The target is an antibiotic biosynthesis monooxygenase from Actinomycetes, or possibly one domain of it. Its binding site combines a helical stretch with neighbouring loops, one of them rich in proline.

Target sequence: MSVQIVQFGTEPQRVGEVEEAIRKLFAALEAAAPTGIEYTAARVGDSSQFLLTLVLPDAAANPLLEVPAAGEFLAKVGEWAGGPVPPSTLHLLGRYTA

The starting design is a helical minibinder of 87 residues: SEEEEEFEKELEKLSEEEALKLAEEILERAKKGEMSTEKARIYILMTVKKGMRKAKDNEEMQNEILYEYNKFMYFAYKAKKAEEENQ

Computed backbone of the complex, before any changes:
Amino acid sequence: MSVQIVQFGTEPQRVGEVEEAIRKLFAALEAAAPTGIEYTAARVGDSSQFLLTLVLPDAAANPLLEVPAAGEFLAKVGEWAGGPVPPSTLHLLGRYTA
Amino acid sequence: SEEEEEFEKELEKLSEEEALKLAEEILERAKKGEMSTEKARIYILMTVKKGMRKAKDNEEMQNEILYEYNKFMYFAYKAKKAEEENQ
């Protein structure tokens, strides 16, 4: 299991653009219906920081690479952040669900 | 295509580090206009997919390969926007 994140910030006046693009991205994901993943996008509080999290069974088998809207969104992240953003891998130290 | 099939065969021979270098090269050739952005998109995606399989046990290499992909997607977006502004 792989947990990958992309975290970026943008200018305060661009927050609305990011939120709208996230809504469009998730509409496209529902239409493409990739399976076997968990994907979330969130704004950090009321800040201009965003966090996207992808959980995969196998990092080498990422179905989002085949979804055009995901690649297009990733490209816009570079514009909002002022340059390409490196992804990070999370090593889970604990997970609790009830 | 036959060209894409030959490229796939060459990818099988590469180490994860060589796949990373090839992804870097594809991006640079696209930036120089030596390869169309559309063709570069096809080849870098093939290279990234293969590189990720080769690097399955190497998270740092996985992140470097994905970073090159992110750089390409940013470049392709900027190139498309520049094209639209000139129309």

The binder's fourth helix supplies most of the starting interface, running along the target from Leu65 to Glu79 and over the loop from Pro84 to His91. Its third helix reaches the target's Ala59, Ala60 and Glu66. All structures and binding outcomes here are computed, not measured. Each variant is made from the best design so far and compared with it, and changes always refer to binder residues.

Lys71→Ile replaces a fourth-helix lysine that rests against the target's Pro84. The binder bearing this change is predicted to perform far worse than the starting design. Ile71 finds no lasting contact, and the binder's Leu66 and Tyr67 lose part of their hold on the proline-rich loop. Lysine's long, flexible chain probably reaches the proline where a shorter, branched one cannot.

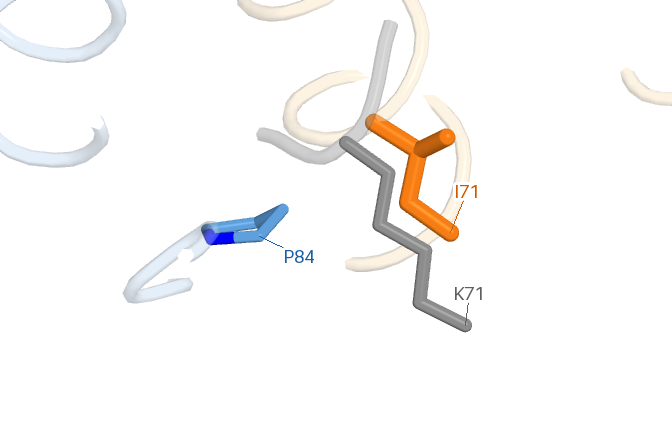
Lys71→Ile beside the target's Pro84, with the old side chain in gray, the new one in orange and target residues in blue. Only one of the repeated predictions is pictured each time, with dashes for its possible hydrogen bonds; some don't hold up in repeat predictions, and the text doesn't count them.

Lys49→Leu and Tyr77→Ile come together. Lys49, in the third helix, forms a salt bridge with the target's Glu66, while Tyr77, in the fourth, lies against Ala75, Lys76 and Glu79 and hydrogen-bonds to that glutamate. With both changes in place, predicted binding is far weaker. The complex cannot be modelled with confidence, so new contacts are unknown. Losing polar links to both target glutamates is a plausible cause.

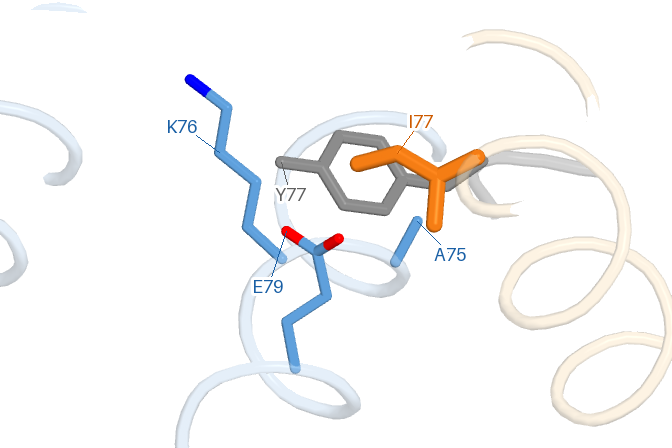
Tyr77→Ile with the target's Ala75, Lys76 and Glu79.

Arg53→Lys alters a third-helix residue that only grazes the target's Ala60. The change seems not to matter for predicted binding and is not kept. Lys53 does settle against Ala60, but exchanging one long, positive side chain for another apparently offers little here.

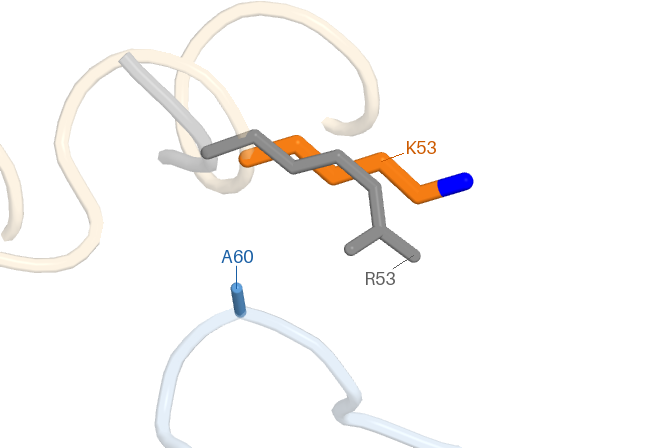
Arg53→Lys next to the target's Ala60.

At position 73 in the fourth helix, methionine sits against the target's Gly71 and Ala75. When it comes to Met73→Leu, predicted binding gets better, and this becomes the best design so far. Leucine keeps those contacts and adds the target's Leu74. Glycine and alanine leave a shallow nonpolar patch on the target helix, which leucine likely fills more snugly and with less flexibility to lose.

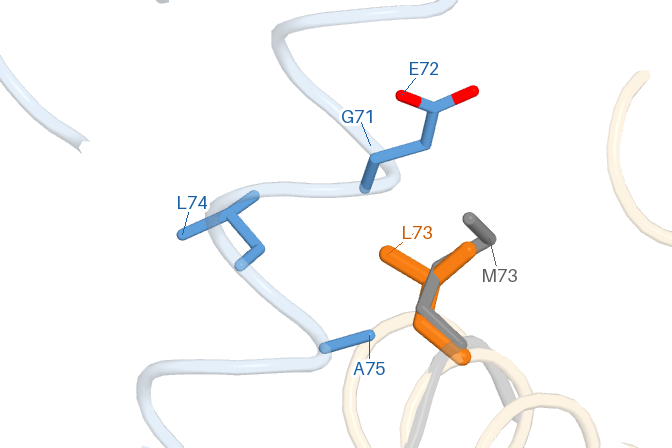
Met73→Leu among the target's Gly71, Glu72, Leu74 and Ala75.

Asn70→Gln is paired with Lys78→Tyr, both in the fourth helix. Asn70 hydrogen-bonds to the backbone of the target's Val85, whereas Lys78 has no stable partner. Set against the best design so far, the variant's computed binding is far inferior. Gln70 loses the hydrogen bond and merely brushes the target's Val6, Leu74 and proline-rich loop, and Tyr78 hardly reaches Glu79. A longer polar side chain may suit the nonpolar surroundings of position 70 poorly, though either change could be responsible.

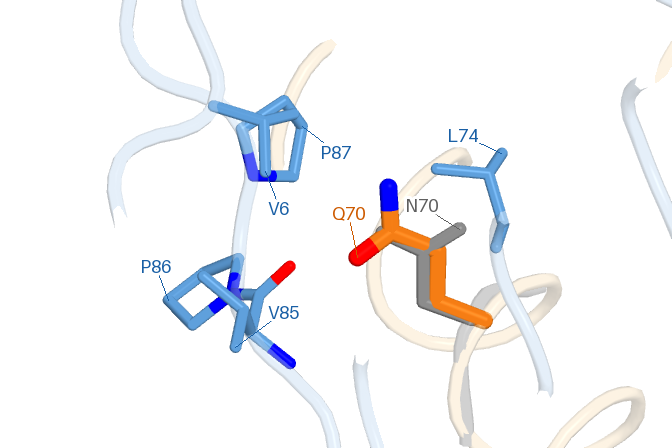
Asn70→Gln with the target's Val6, Leu74, Val85, Pro86 and Pro87.

Glu59→Asp and Leu73→Tyr alter two parts of the fourth helix. Glu59 leans on the target's Thr89 and hydrogen-bonds to His91, and Leu73 covers Gly71, Leu74 and Ala75. In the prediction, this variant binds much less strongly than the best design so far. Asp59 loses the hydrogen bond and Tyr73 retains only Gly71, although the binder's Asn63 gains contacts around the target's Thr89. Aspartate may be too short and tyrosine too bulky, but their effects cannot be separated.

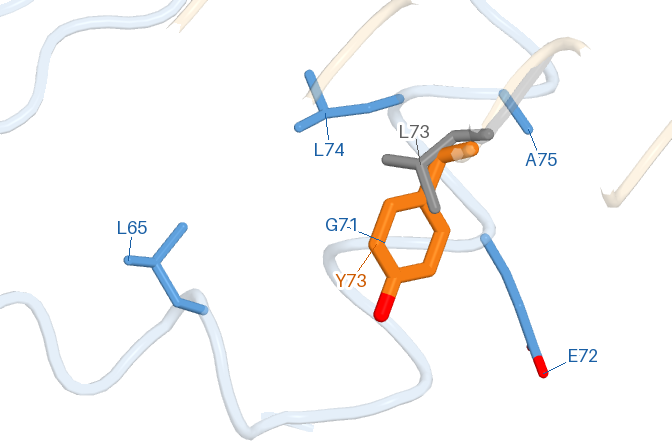
Leu73→Tyr with the target's Leu65, Gly71, Glu72, Leu74 and Ala75.

Tyr67→Met removes a fourth-helix ring that lies across the target's Pro84, Val85 and Pro86. The binder bearing it is predicted to underperform the best design so far by a wide margin. Met67 holds only Pro86, and the binder's Lys71, Leu73 and Tyr74 each give up some contact. Aromatic rings stack well on proline, and a slender methionine probably cannot provide that flat surface.

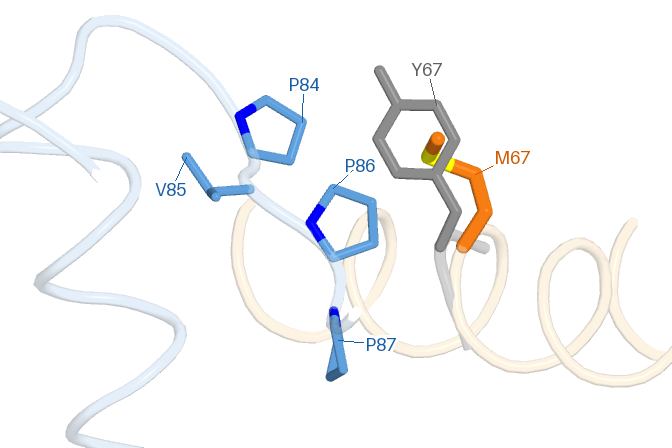
Tyr67→Met along the target's Pro84, Val85, Pro86 and Pro87.

Tyr77→Ala shortens the side chain that covers the target's Ala75, Lys76 and Glu79. With alanine in place, modelled binding is far weaker than for the best design so far. Ala77 scarcely reaches Ala75 and Glu79, and the binder's Met52, Leu66 and Tyr67 also lose contacts. This single change suggests that the ring anchors this end of the helix, and it fits the earlier result with isoleucine here.

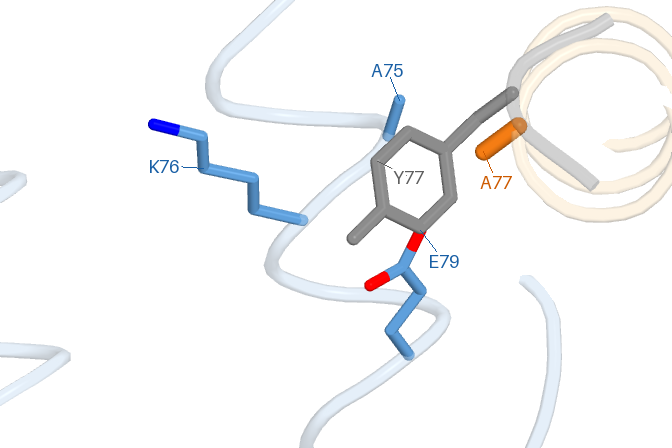
Tyr77→Ala facing the target's Ala75, Lys76 and Glu79.

Tyr67→Trp puts a larger ring in place of the tyrosine on the target's Pro84, Val85 and Pro86. The change seems to hurt predicted binding, though less than methionine does. Trp67 touches the same residues, so the contacts do not explain the loss. Being aromatic is apparently not enough, and tyrosine's size or hydroxyl may matter too.

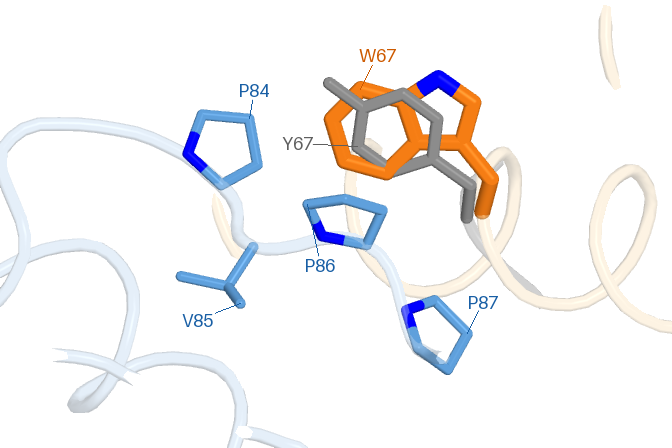
Tyr67→Trp over the target's Pro84, Val85, Pro86 and Pro87.

Met52→Gln and Tyr69→Asn replace a third-helix residue touching the target's Ala59 and a fourth-helix residue touching its Leu65. For this pair, predicted binding gets far worse. No reliable arrangement of the complex emerges. Both changes put polar amides where the target offers nonpolar side chains, which probably weakens the packing, but neither is tested alone.

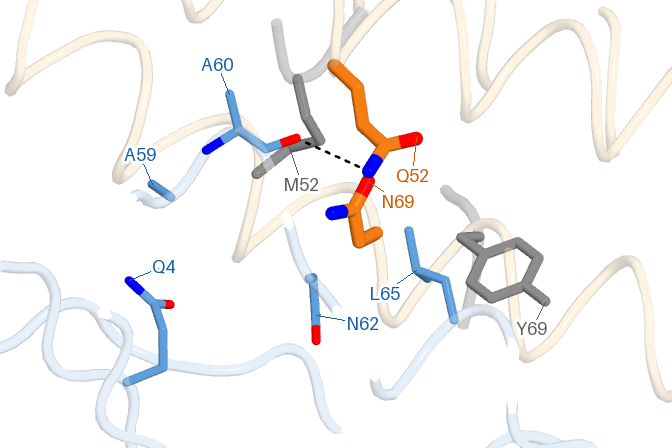
Met52→Gln and Tyr69→Asn with the target's Gln4, Ala59, Ala60, Asn62 and Leu65.

Lys71→Val and Leu73→Val shorten the residues that meet the target's Pro84 and its Gly71, Leu74 and Ala75 patch, respectively. Compared with the best design so far, this variant's computed binding is markedly inferior. Val71 has no persistent contact, Val73 keeps only Ala75, and the binder's Tyr67 comes away from Pro84. The result echoes isoleucine at 71. Valine likely lacks the reach for either position, and it also favors helices less than the residues it replaces.

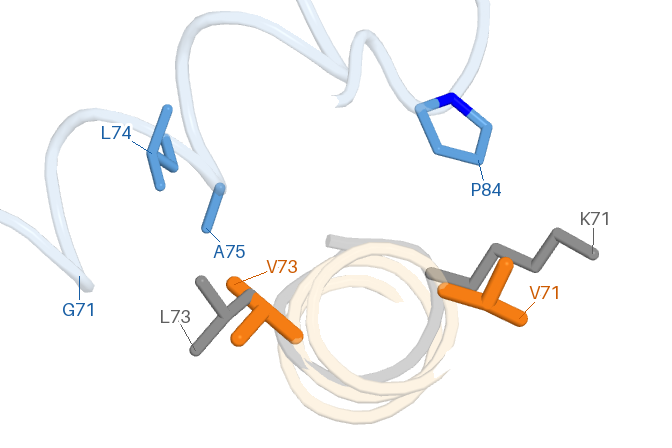
Lys71→Val and Leu73→Val with the target's Gly71, Leu74, Ala75 and Pro84.

Asn70→Thr replaces the asparagine that hydrogen-bonds to the backbone of the target's Val85. This variant is expected to bind more strongly and becomes the best design so far. Thr70 gives up the hydrogen bond and nestles against the target's Leu74, Pro84 and Pro86, while the binder's Tyr67 and Leu73 shed some contacts. Nonpolar packing between the target's helix and loop appears to be worth more here than the backbone bond.

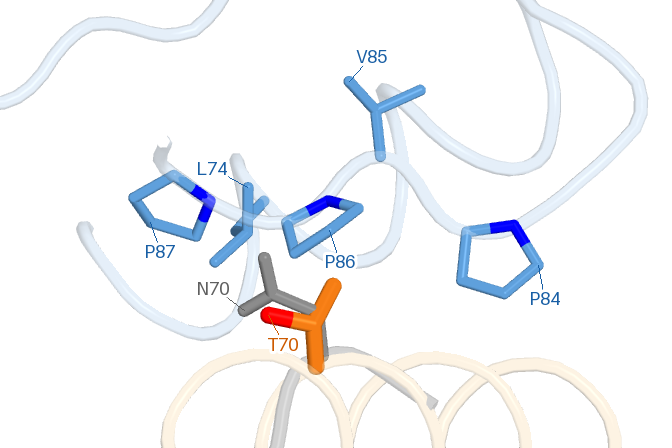
Asn70→Thr amid the target's Leu74, Pro84, Val85, Pro86 and Pro87.

Arg53→Met accompanies Thr70→Phe. Arg53 now rests on the target's Ala60, and Thr70 on Leu74, Pro84 and Pro86. The binder bearing both is predicted to perform like the best design so far, and neither is kept. Met53 only skims Ala60, while Phe70 contacts the target's Val6, Leu74 and Pro87, and the binder's Tyr67 regains Pro84 and Val85. Position 70 seems to have room for a ring, although the changes could be offsetting each other.

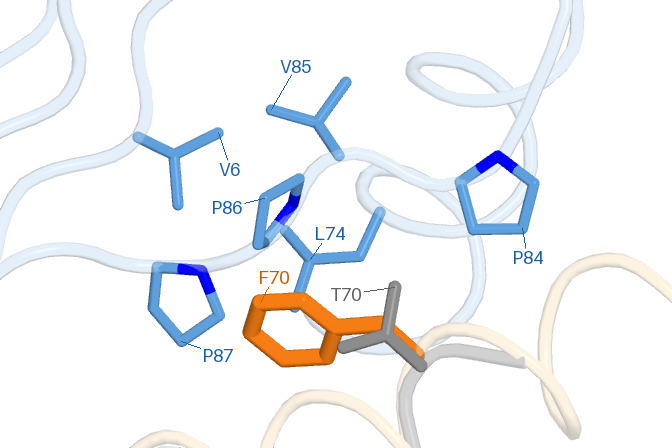
Thr70→Phe with the target's Val6, Leu74 and the loop from Pro84 to Pro87.

Gln62→Glu and Leu73→Thr both fall in the fourth helix. Gln62 lies at the fringe of the target's Ala59 and Thr89, and Leu73 presses on Gly71 and Leu74. With these changes in place, predicted binding is much weaker. Glu62 remains peripheral, Thr73 makes only glancing contacts, and the binder's Tyr74 leaves the target's Gly83. Threonine is probably too small and polar for leucine's patch, though the added charge at 62 may contribute.

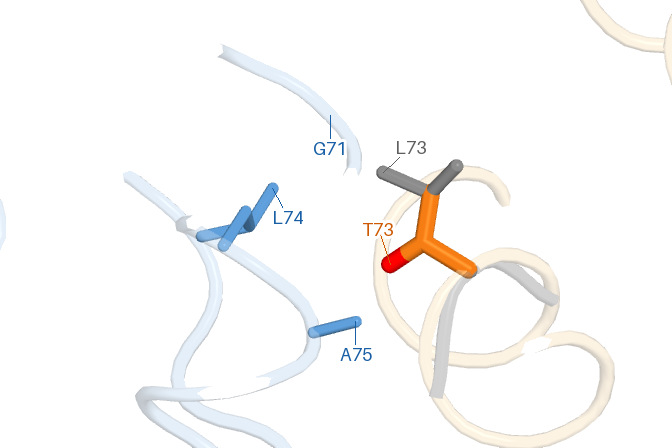
Leu73→Thr opposite the target's Gly71, Leu74 and Ala75.

Lys81→Arg exchanges the residue near the end of the fourth helix that forms a salt bridge with the target's Glu79. The change seems to make no difference to computed binding, so lysine stays. Arg81 forms the same bridge, suggesting that either positive side chain can serve.

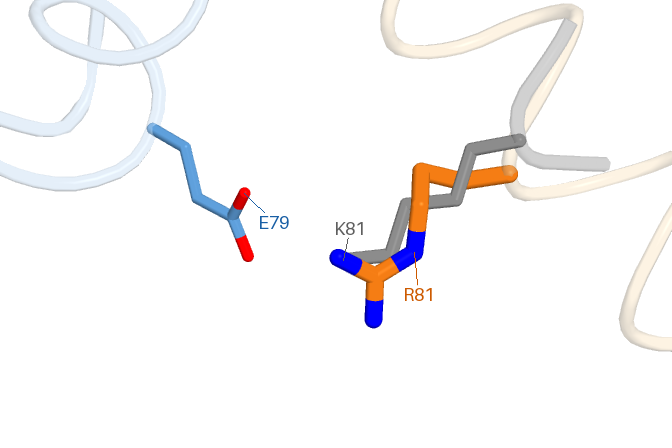
Lys81→Arg beside the target's Glu79.

Lys56→Arg is combined with Leu66→Gln. Lys56, in the loop before the fourth helix, has no consistent target contact, while Leu66, within that helix, lies on the target's Pro87. Predicted binding gets better, and both changes pass into the best design so far. Arg56 forms a salt bridge with the target's Asp58 and takes over the Ala60 contact from the binder's Arg53. Gln66 only lightly meets Gln4, Pro86 and Pro87. The new bridge is an appealing explanation, but no variant isolates it.

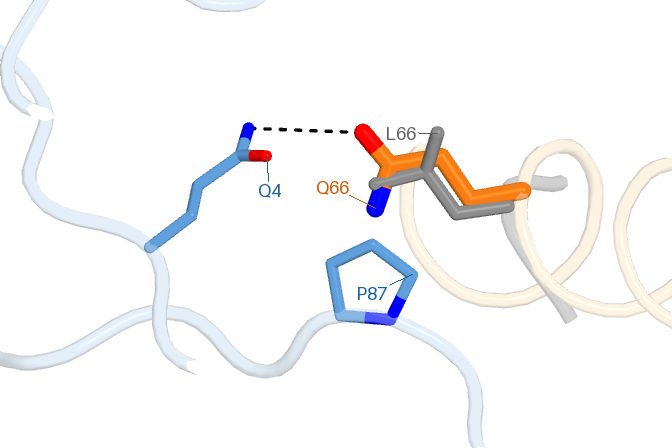
Leu66→Gln near the target's Gln4 and Pro87.

Leu73→Trp comes with Lys81→Arg, replacing the leucine on the target's Gly71, Leu74 and Ala75 and the lysine paired with Glu79. Set against the best design so far, modelled binding is inferior. Trp73 shifts to Gly71 and Glu72, Arg81 finds no stable partner, and the binder's Tyr77 loses its hydrogen bond to Glu79. Since Lys81→Arg alone is neutral in an earlier design, the bulky tryptophan is the likelier cause, perhaps by displacing this end of the helix.

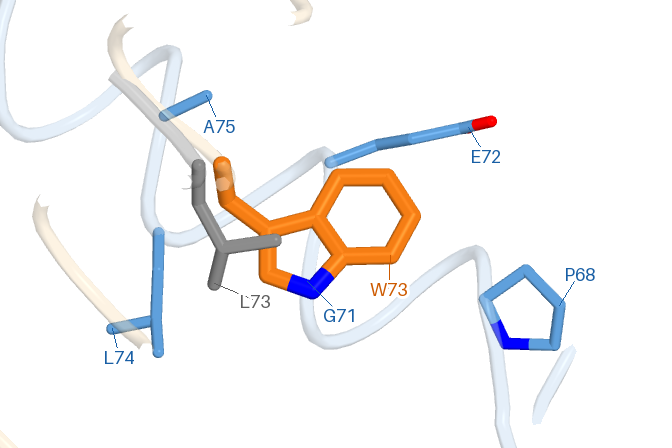
Leu73→Trp with the target's Pro68, Gly71, Glu72, Leu74 and Ala75.

Tyr74→Phe removes the hydroxyl from a fourth-helix ring that lies on the target's Gly78, Gly83 and Pro84. The variant is predicted to bind about as strongly as the best design so far and is not carried forward. Phe74 keeps Gly78 and Pro84 and trades Gly83 for Glu79, so the ring probably does most of the work.

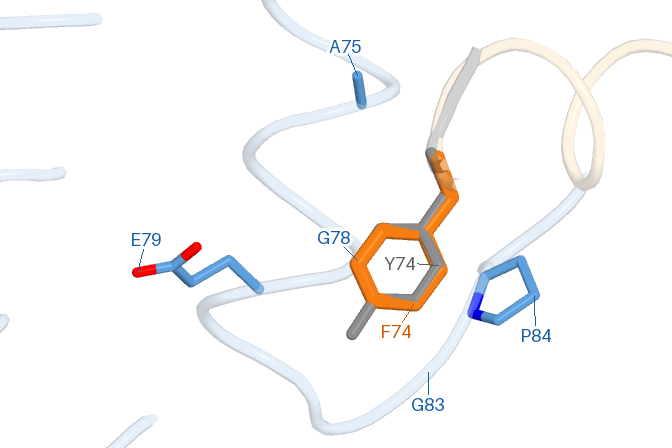
Tyr74→Phe with the target's Ala75, Gly78, Glu79, Gly83 and Pro84.

The best design overall carries Lys56→Arg, Leu66→Gln, Asn70→Thr and Met73→Leu. It is predicted to bind far better than the starting design, and its interface is modelled with confidence.

Final sequence: SEEEEEFEKELEKLSEEEALKLAEEILERAKKGEMSTEKARIYILMTVKKGMRKARDNEEMQNEIQYEYTKFLYFAYKAKKAEEENQ

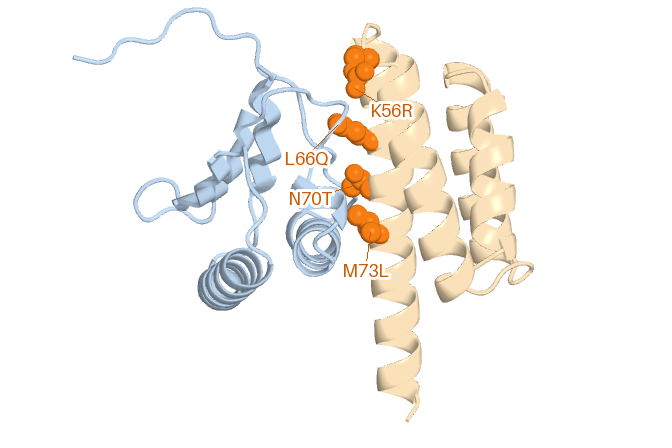
The whole final complex, with the target in pale blue, the binder in pale orange and side chains that differ from the start as orange spheres.

Against this target, the predictions favor a helix with closely fitted nonpolar and aromatic side chains. Binder position 73 does best with leucine on the target's Gly71, Leu74 and Ala75. Position 70 favors packing between the target's Leu74 and its prolines, with threonine effective and phenylalanine apparently tolerated. Tyrosine is preferred at 67 against the proline-rich loop and at 77 against Ala75, Lys76 and Glu79, while 74 accepts tyrosine or phenylalanine. Position 71 favors the long lysine that reaches Pro84, and the binder's Leu45 and Tyr69 cover the target's Leu65.

Around this core, the favored design places positive residues at 49, 56 and 81, opposite the target's Glu66, Asp58 and Glu79, and a glutamate at 59 that bonds to His91. Of these positions, only 81 is tested alone, and it accepts lysine or arginine. The predictions argue against short, branched residues at 71, methionine or tryptophan at 67, and loss of the ring at 77. Less firmly, because the evidence comes from paired changes, they discourage small or aromatic residues at 73, glutamine at 70, and polar replacements at 52 and 69.